# Changes to a minibinder against a YhcG N-terminal domain-containing protein

The target, a YhcG N-terminal domain-containing protein from the FCB group: MNSQIEIHKTYESILNILSEARKYVSCAVNFSMVQAYWNIGKIIVEEEQHGKERADYGKSLIKELSIRLTKEFGRGFSEQSLRNMRQFYNCFSIRSALRSKLGNTA

The starting binder, 87 residues in three helices: MENEEEYEEKFVKKAQKYFSKSAKLKKKLRKKGKLSESQAREFEEKGIQLFAAIAAFQDFETEEFLARVRRYLRRLMEFVKKLLKSQ

Predicted complex (target, then binder):
């Protein structure tokens, strides 16, 4: 009776350790990307604010960034992706982004 | 002549557009005071999960990350549907 209970508790503890480790690795990858893209969105918004006197500046900025970043890094930097990064910055906080990515560690 | 890469790109583009639409809705509802704190937190978590899944798929292009895009798109859509019913 007691040794079967102890084995089961040991097994559950090991399962938790392995599950948390696997989740942390996945979160760590996502964390870096989320943080990077939030900061890219911030840069776009701030640069657009500096160019406000020209109505076309924001359109030109995202288009030029998309061309250059796609040449450097490949897929993932379409104009839509950059608009999503801008929207991500505008609508979400970095604290929420960090908490959600690491939701099982705290 | 269609290949799996073109199909995946179209699907992810739809997910990106949905993310953008949902972010605008979240901002609008918050401005109007129509989100409780828990609704705003859940909206934020689900939006971030979809955004992160899209970003991960675009960088690594694995089936695992594509499956995450599908799953988190579905979860966000279900949350938004439920949220709008409660309005």
């Amino acid at each position: 009776m007691n040794s079967q209970i102890e084995i089961h508790k040991t097994y559950e503890s090991i399962l938790n350790i392995l599950s948390e480790a696997r989740k942390y690795v996945s979160c760590a990858v996502n964390f870096s990307m989320v943080q990077a893209y939030w900061n890219i969105g911030k840069i776009i918004v701030e640069e657009e604010q500096h160019g406000k006197e020209r109505a076309d500046y924001g359109k030109s900025l995202i288009k030029e960034l998309s061309i250059r970043l796609t040449k450097e890094f490949g897929r993932g930097f379409s104009e839509q992706s950059l608009r999503n990064m801008r929207q991500f910055y505008n609508c979400f906080s970095i604290r929420s982004a960090l908490r959600s990515k690491l939701g099982n560690t705290a | 002549m269609e290949n799996e890469e073109e199909y995946e790109e179209k699907f992810v583009k739809k997910a990106q557009k949905y993310f953008s639409k949902s972010a605008k809705l979240k901002k609008k509802l918050r401005k109007k005071g129509k989100l409780s704190e828990s609704q705003a937190r859940e909206f934020e978590e689900k939006g971030i999960q979809l955004f992160a899944a899209i970003a991960a798929f675009q960088d690594f292009e694995t089936e695992e990350f594509l499956a995450r895009v599908r799953r988190y798109l579905r979860r966000l859509m279900e949350f938004v549907k439920k949220l709008l019913k409660s309005q």

The site was mostly helical, taking in the target's V34, Y37 and much of Q80 to N104, with loop residues at C27 to V29, R75 to F77 and F92. All structures and binding outcomes here were computed, and none was measured in the lab. The starting design, the first running best, could not be placed reliably on the target.

## Y72→D

Introduced into helix 3, Y72→D left predicted affinity about the same. Trading an aromatic ring for an acid did not settle the binder's position, and the change was not kept.

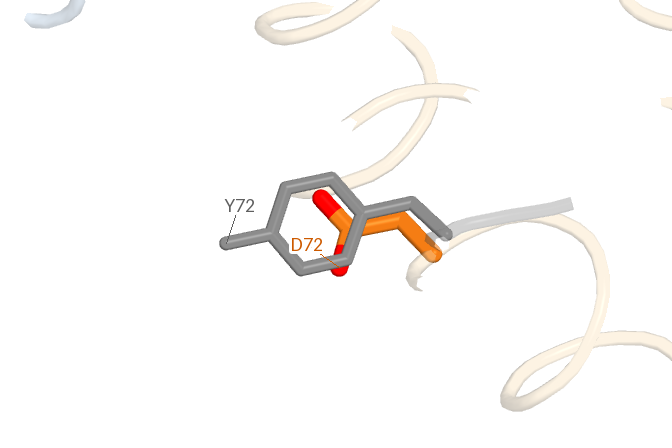
Y72→D, with the old side chain gray and the new one orange; target residues, blue in these close-ups, are too distant to appear. In every panel, a dashed line is a polar contact in that particular model; the description keeps to bonds found in a majority of the models.

## E44→S, A52→L and D59→N

For the variant with E44→S, A52→L and D59→N, predicted binding weakened. These helix 2 changes removed two negative charges and enlarged a hydrophobic side chain. With no dependable model of either complex, the loss could not be traced, and the set was dropped.

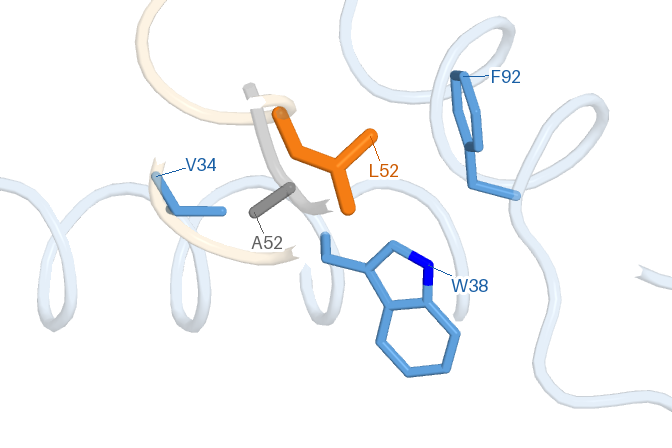
A52→L near the target's V34, W38 and F92, with the old binder laid onto the new pose.

## F19→Y

The F19→Y variant was predicted to bind worse than the running best. It added a hydroxyl to a helix 1 ring, which can be costly if buried unpaired, but the placement was too uncertain to say.

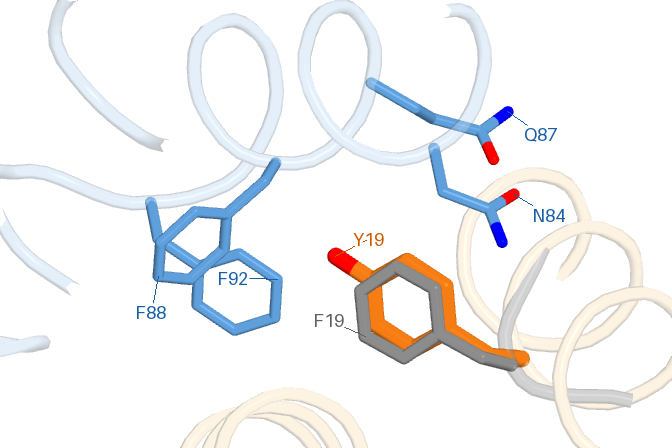
F19→Y near the target's N84, Q87, F88 and F92.

## K26→Q, F51→Y and A56→T

With K26→Q, F51→Y and A56→T made, the binder was expected to bind worse. Helix 1 lost a charge and helix 2 gained two hydroxyls. No reliable contacts explained the result, and all three were discarded.

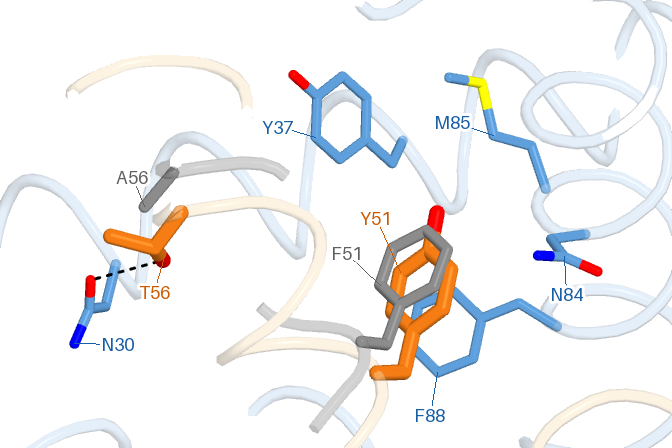
F51→Y and A56→T near the target's N30, Y37, N84, M85 and F88.

## S20→G

Relative to the running best, S20→G hardly altered the predicted association. Glycine tends to loosen a helix, here helix 1, but the binder was poorly placed with or without it. Serine stayed.

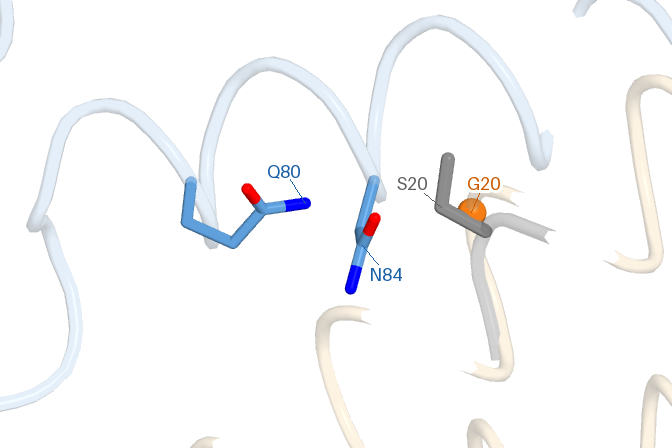
S20→G near the target's Q80 and N84.

## Q16→Y, K26→M and F51→L

Predicted binding after Q16→Y, K26→M and F51→L was weaker. Helix 1 became more hydrophobic and helix 2 lost a ring, without yielding a trustworthy complex. The starting design remained the running best.

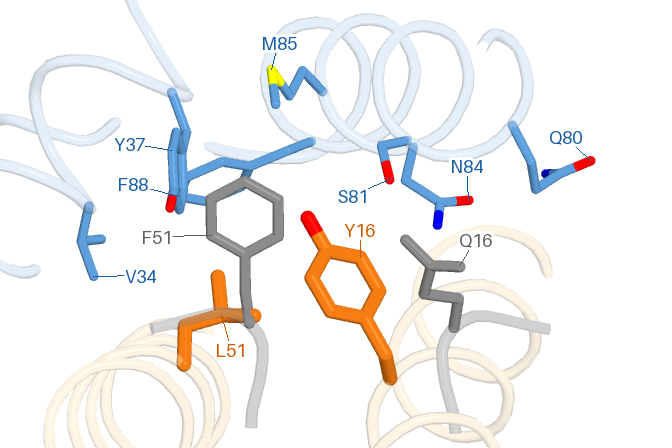
F51→L and Q16→Y near target residues including Y37, Q80, N84 and F88.

## A55→R

Introduced into helix 2, A55→R improved predicted affinity and became the running best. The binder now had a well-defined position. Arginine lay against the target's Y37 and M85 and hydrogen-bonded to Y37 and the backbone of G76. Its long stem and polar tip probably anchored the helix by reaching partners that alanine could not.

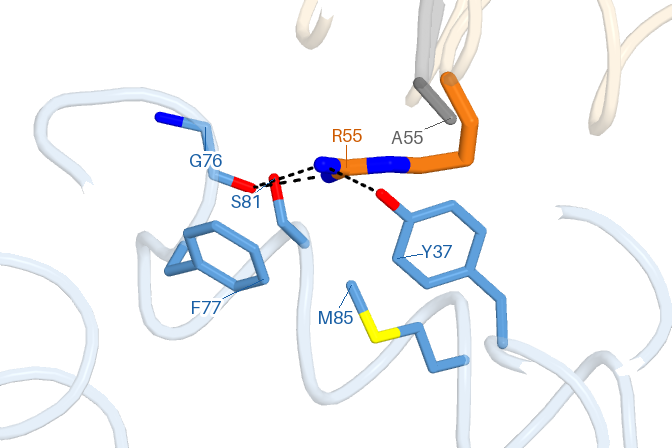
A55→R among the target's Y37, G76, F77, S81 and M85.

## E44→K, I48→Y and R68→M

For the variant with E44→K, I48→Y and R68→M, predicted binding fell sharply and the defined placement vanished. On helix 2, E44 had hydrogen-bonded to the target's S96 and S93 backbone, while I48 nestled against the target's F88, F92, S96 and A97. R68, on helix 3, had only grazed the target. Charge reversal or crowding by tyrosine could explain the loss, but neither was isolated. The set was dropped.

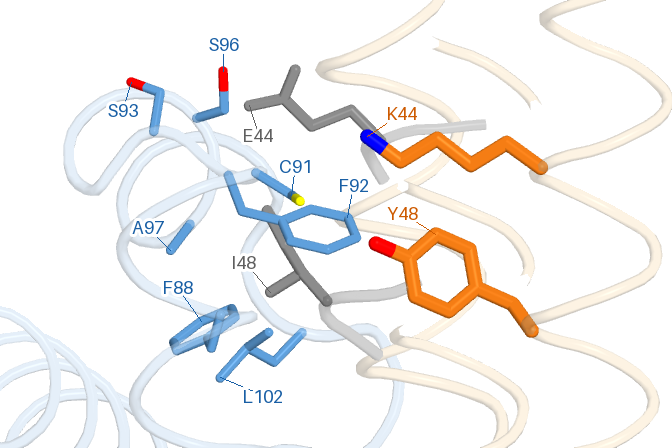
I48→Y and E44→K near the target's F88, F92, S93, S96 and A97, with the variant laid onto the earlier design's pose.

## F60→M

The F60→M variant was predicted to bind worse and was set aside. F60, in the loop after helix 2, had rested on the target's V29; with methionine, the whole placement became uncertain. A rigid ring may have steadied this edge better than a flexible chain.

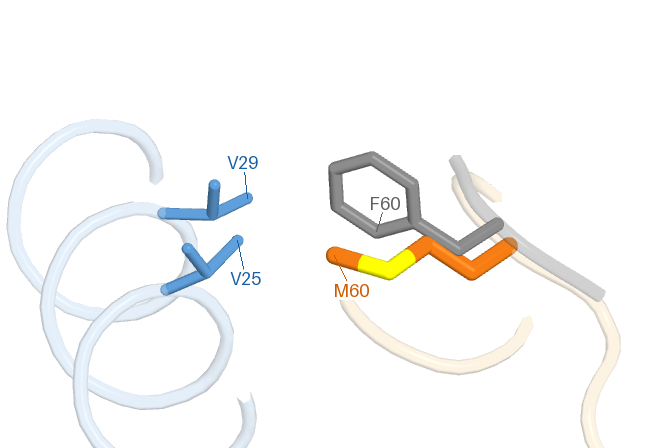
F60→M near the target's V25 and V29.

## K26→Y

With K26→Y made in helix 1, the binder was expected to bind better, and this became the running best. Tyrosine gave up lysine's hydrogen bond to the target's C91 backbone but still lay against the target's F92, plausibly a better partner for a ring. Shifts elsewhere may also have helped: the binder's E44 traded some contacts for a salt bridge with the target's R99, and the binder's Q49 hydrogen-bonded to the target's K101 backbone.

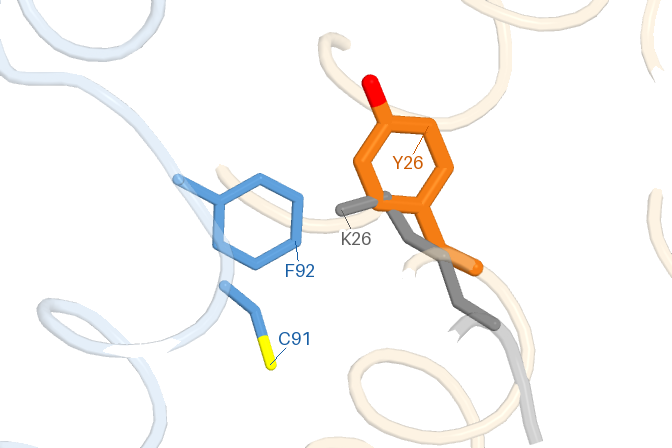
K26→Y beside the target's C91 and F92.

## Q16→E, K17→V and E63→N

Relative to the running best, Q16→E, K17→V and E63→N left the predicted association much the same and were not kept. On helix 1, glutamate preserved glutamine's hydrogen bonds to the target's S81 and N84, the latter through backbone. Position 17 only brushed the target's Q80, and position 63, on helix 3, made no lasting contact either way.

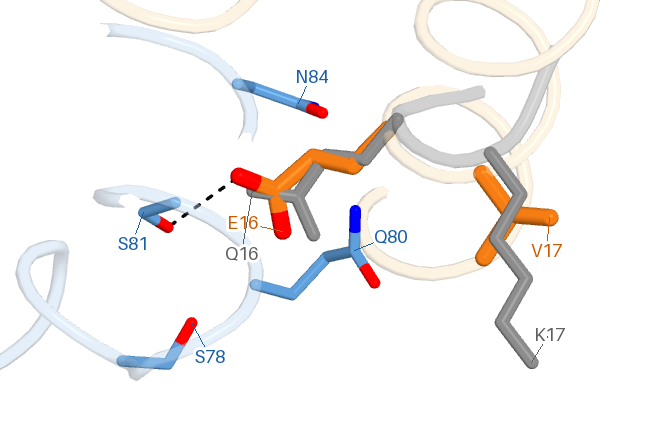
Q16→E and K17→V near the target's S78, Q80, S81 and N84.

## D59→N

Predicted binding after D59→N alone was weaker, so aspartate stayed. Acid and amide both hydrogen-bonded to the target's Y37, leaving no local explanation. Elsewhere, the binder's Q49 and R68 lost hydrogen bonds to the target's K101 backbone and S26, respectively.

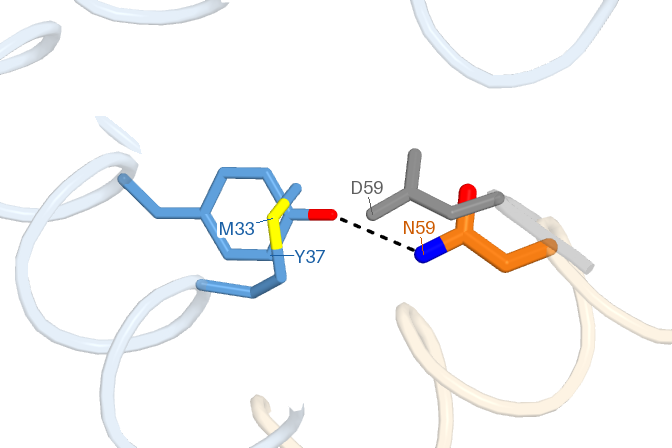
D59→N beside the target's M33 and Y37.

## Q16→E

Introduced alone, Q16→E roughly conserved predicted affinity and was not adopted. Glutamate again held the hydrogen bonds to the target's S81 and N84, and leaned on S81 instead of Q80. The similar shapes of acid and amide apparently let either serve, although the binder's E44 lost its salt bridge.

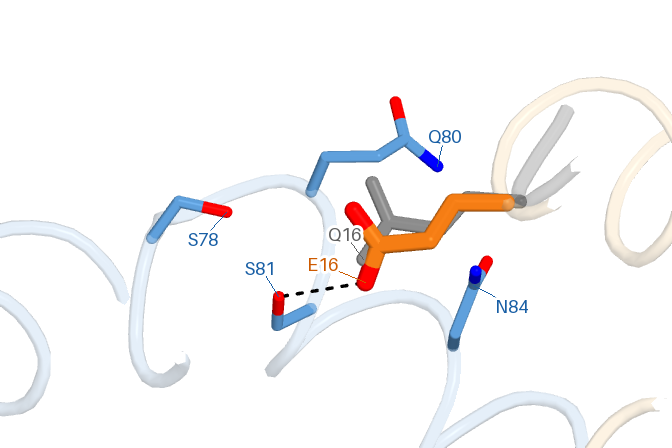
Q16→E near the target's S78, Q80, S81 and N84.

## R41→F

For the R41→F variant, predicted binding held about level. Arginine on helix 2 had sat near the like-charged R99 of the target, and phenylalanine lay against that residue instead. Relieving the apparent repulsion brought no clear gain, so R41 stayed.

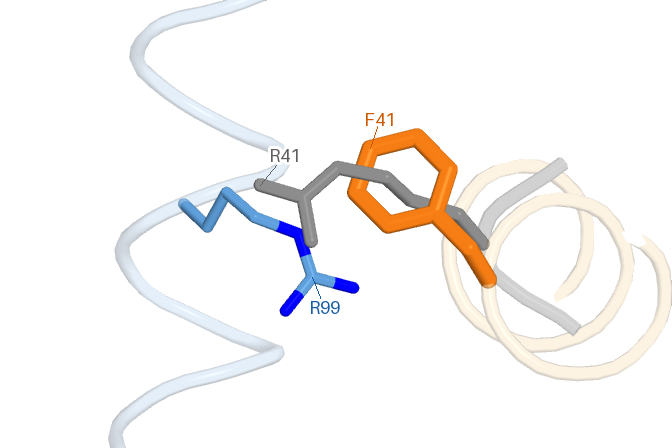
R41→F beside the target's R99.

## F19→W, A23→E and E44→G

The variant with F19→W, A23→E and E44→G was predicted to bind far worse, could no longer be placed reliably, and was discarded. The binder's F19 had touched the target's N84, F88 and F92, and its A23 the target's Q87, C91 and F92. The changes put bulk and charge into this largely hydrophobic patch while removing E44's bonds to the target's S96 and R99. Any of them could have contributed.

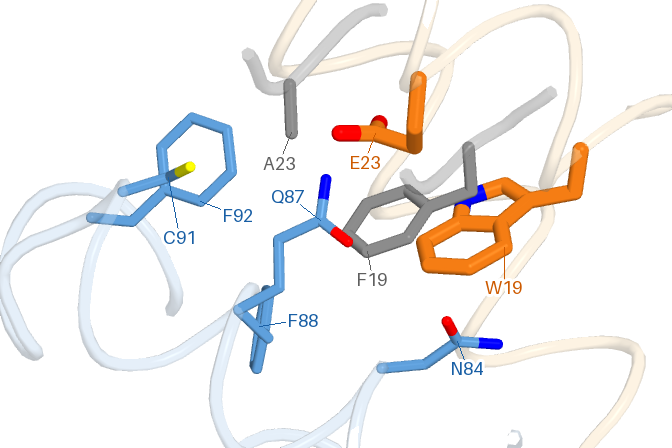
F19→W and A23→E near the target's N84, Q87, F88, C91 and F92.

## A52→L, D59→N and T62→S

With A52→L, D59→N and T62→S made, the binder was expected to bind better, and all three entered the running best. Leucine reached the target's V34 and K101, where alanine had made only glancing contacts. N59 kept the hydrogen bond to the target's Y37 and added one to the A28 backbone, while loop position 62 had no persistent contact. The binder's F60 moved from the target's V29 to A28, its E61 met the target's R75, and its R55 lost the hydrogen bond to Y37.

Leucine filling a gap was a plausible cause, but was never tested alone. Context evidently mattered: D59→N alone had lowered predicted binding, as had A52→L and D59→N with E44→S in the starting design.

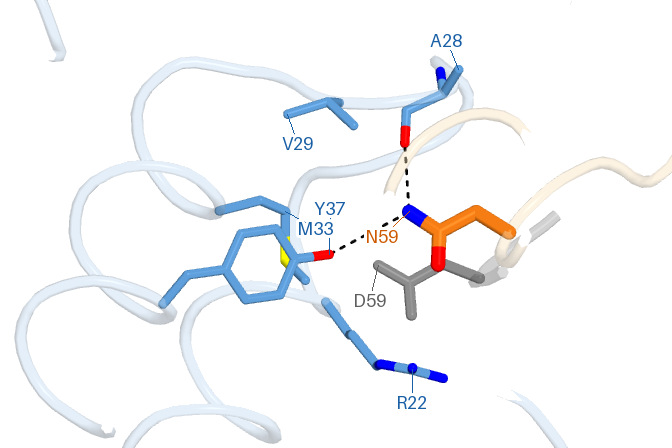
D59→N near the target's R22, A28, V29, M33 and Y37.

## A23→L

Relative to the running best, A23→L greatly weakened the predicted association and left the placement uncertain. Alanine had fitted against the target's Q87, C91 and F92. Since leucine is also hydrophobic, lack of room was the likely problem, consistent with the earlier variant carrying glutamate here. Alanine stayed.

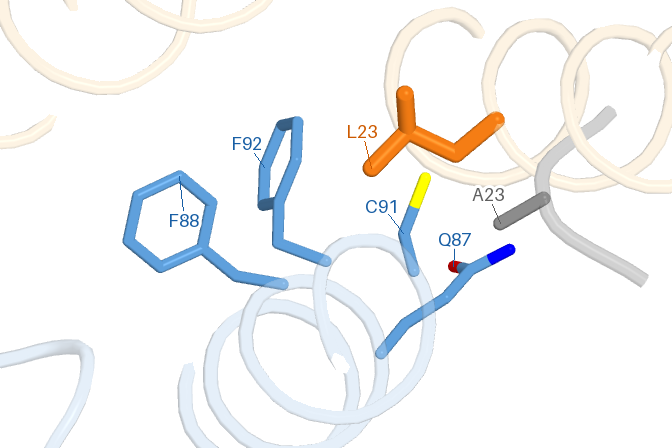
A23→L against the target's Q87, F88, C91 and F92.

## F19→W

Predicted binding after F19→W alone was much weaker, and the change was dropped. Tryptophan still touched the target's N84 and F88 but exchanged F92 for Q87. Nearby, the binder's Q16 lost its contacts with the target's Q80 and S81. The larger ring probably displaced helix 1; tyrosine, also larger than phenylalanine, had fared worse here too.

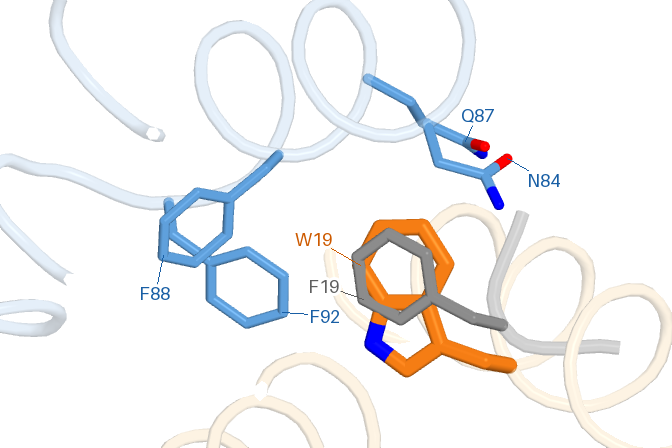
F19→W against the target's N84, Q87, F88 and F92.

## The final design and what this target wants

The best design overall carried K26→Y, A52→L, A55→R, D59→N and T62→S: MENEEEYEEKFVKKAQKYFSKSAKLYKKLRKKGKLSESQAREFEEKGIQLFLAIRAFQNFESEEFLARVRRYLRRLMEFVKKLLKSQ

Its modelled interface was well defined, and its predicted binding was far better than at the start.

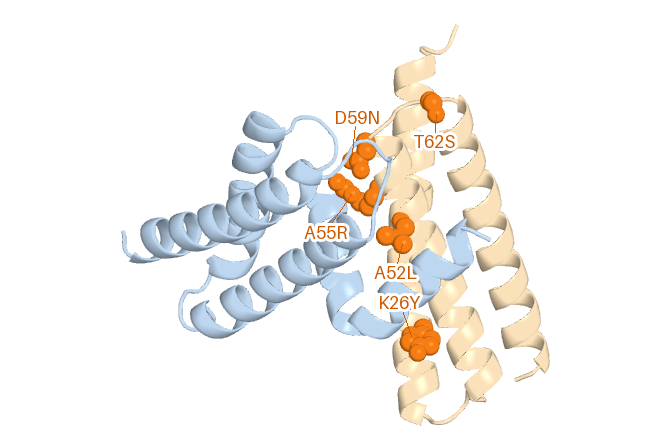
The final complex, with the target pale blue, the binder pale orange and the changed side chains as orange spheres.

The predictions favored a close hydrophobic fit around the target's F88, C91 and F92, supplied by phenylalanine at binder position 19, a small alanine at 23, tyrosine at 26 and isoleucine at 48. Around the target's V34, Y37 and M85, the binder used F51, L52 and especially R55, whose long side chain also hydrogen-bonded to the target's G76 backbone. A ring at binder position 60 suited the target's C27 to V29 loop.

Polar contacts framed this core. The binder's acidic E44 and E61 paired with the target's R99 and R75, its Q16 and Q58 bonded to the target's S81, and its N59 bonded to the target's Y37 and A28 backbone. Binder positions 16, 17, 41 and 63 tolerated the changes tried.

The predictions argued against enlarging positions 19 or 23, replacing F60 with methionine, or making D59→N on its own. Variants that changed E44, I48 or F51 also fared worse, though always alongside other changes, so the case for preserving those three was less direct.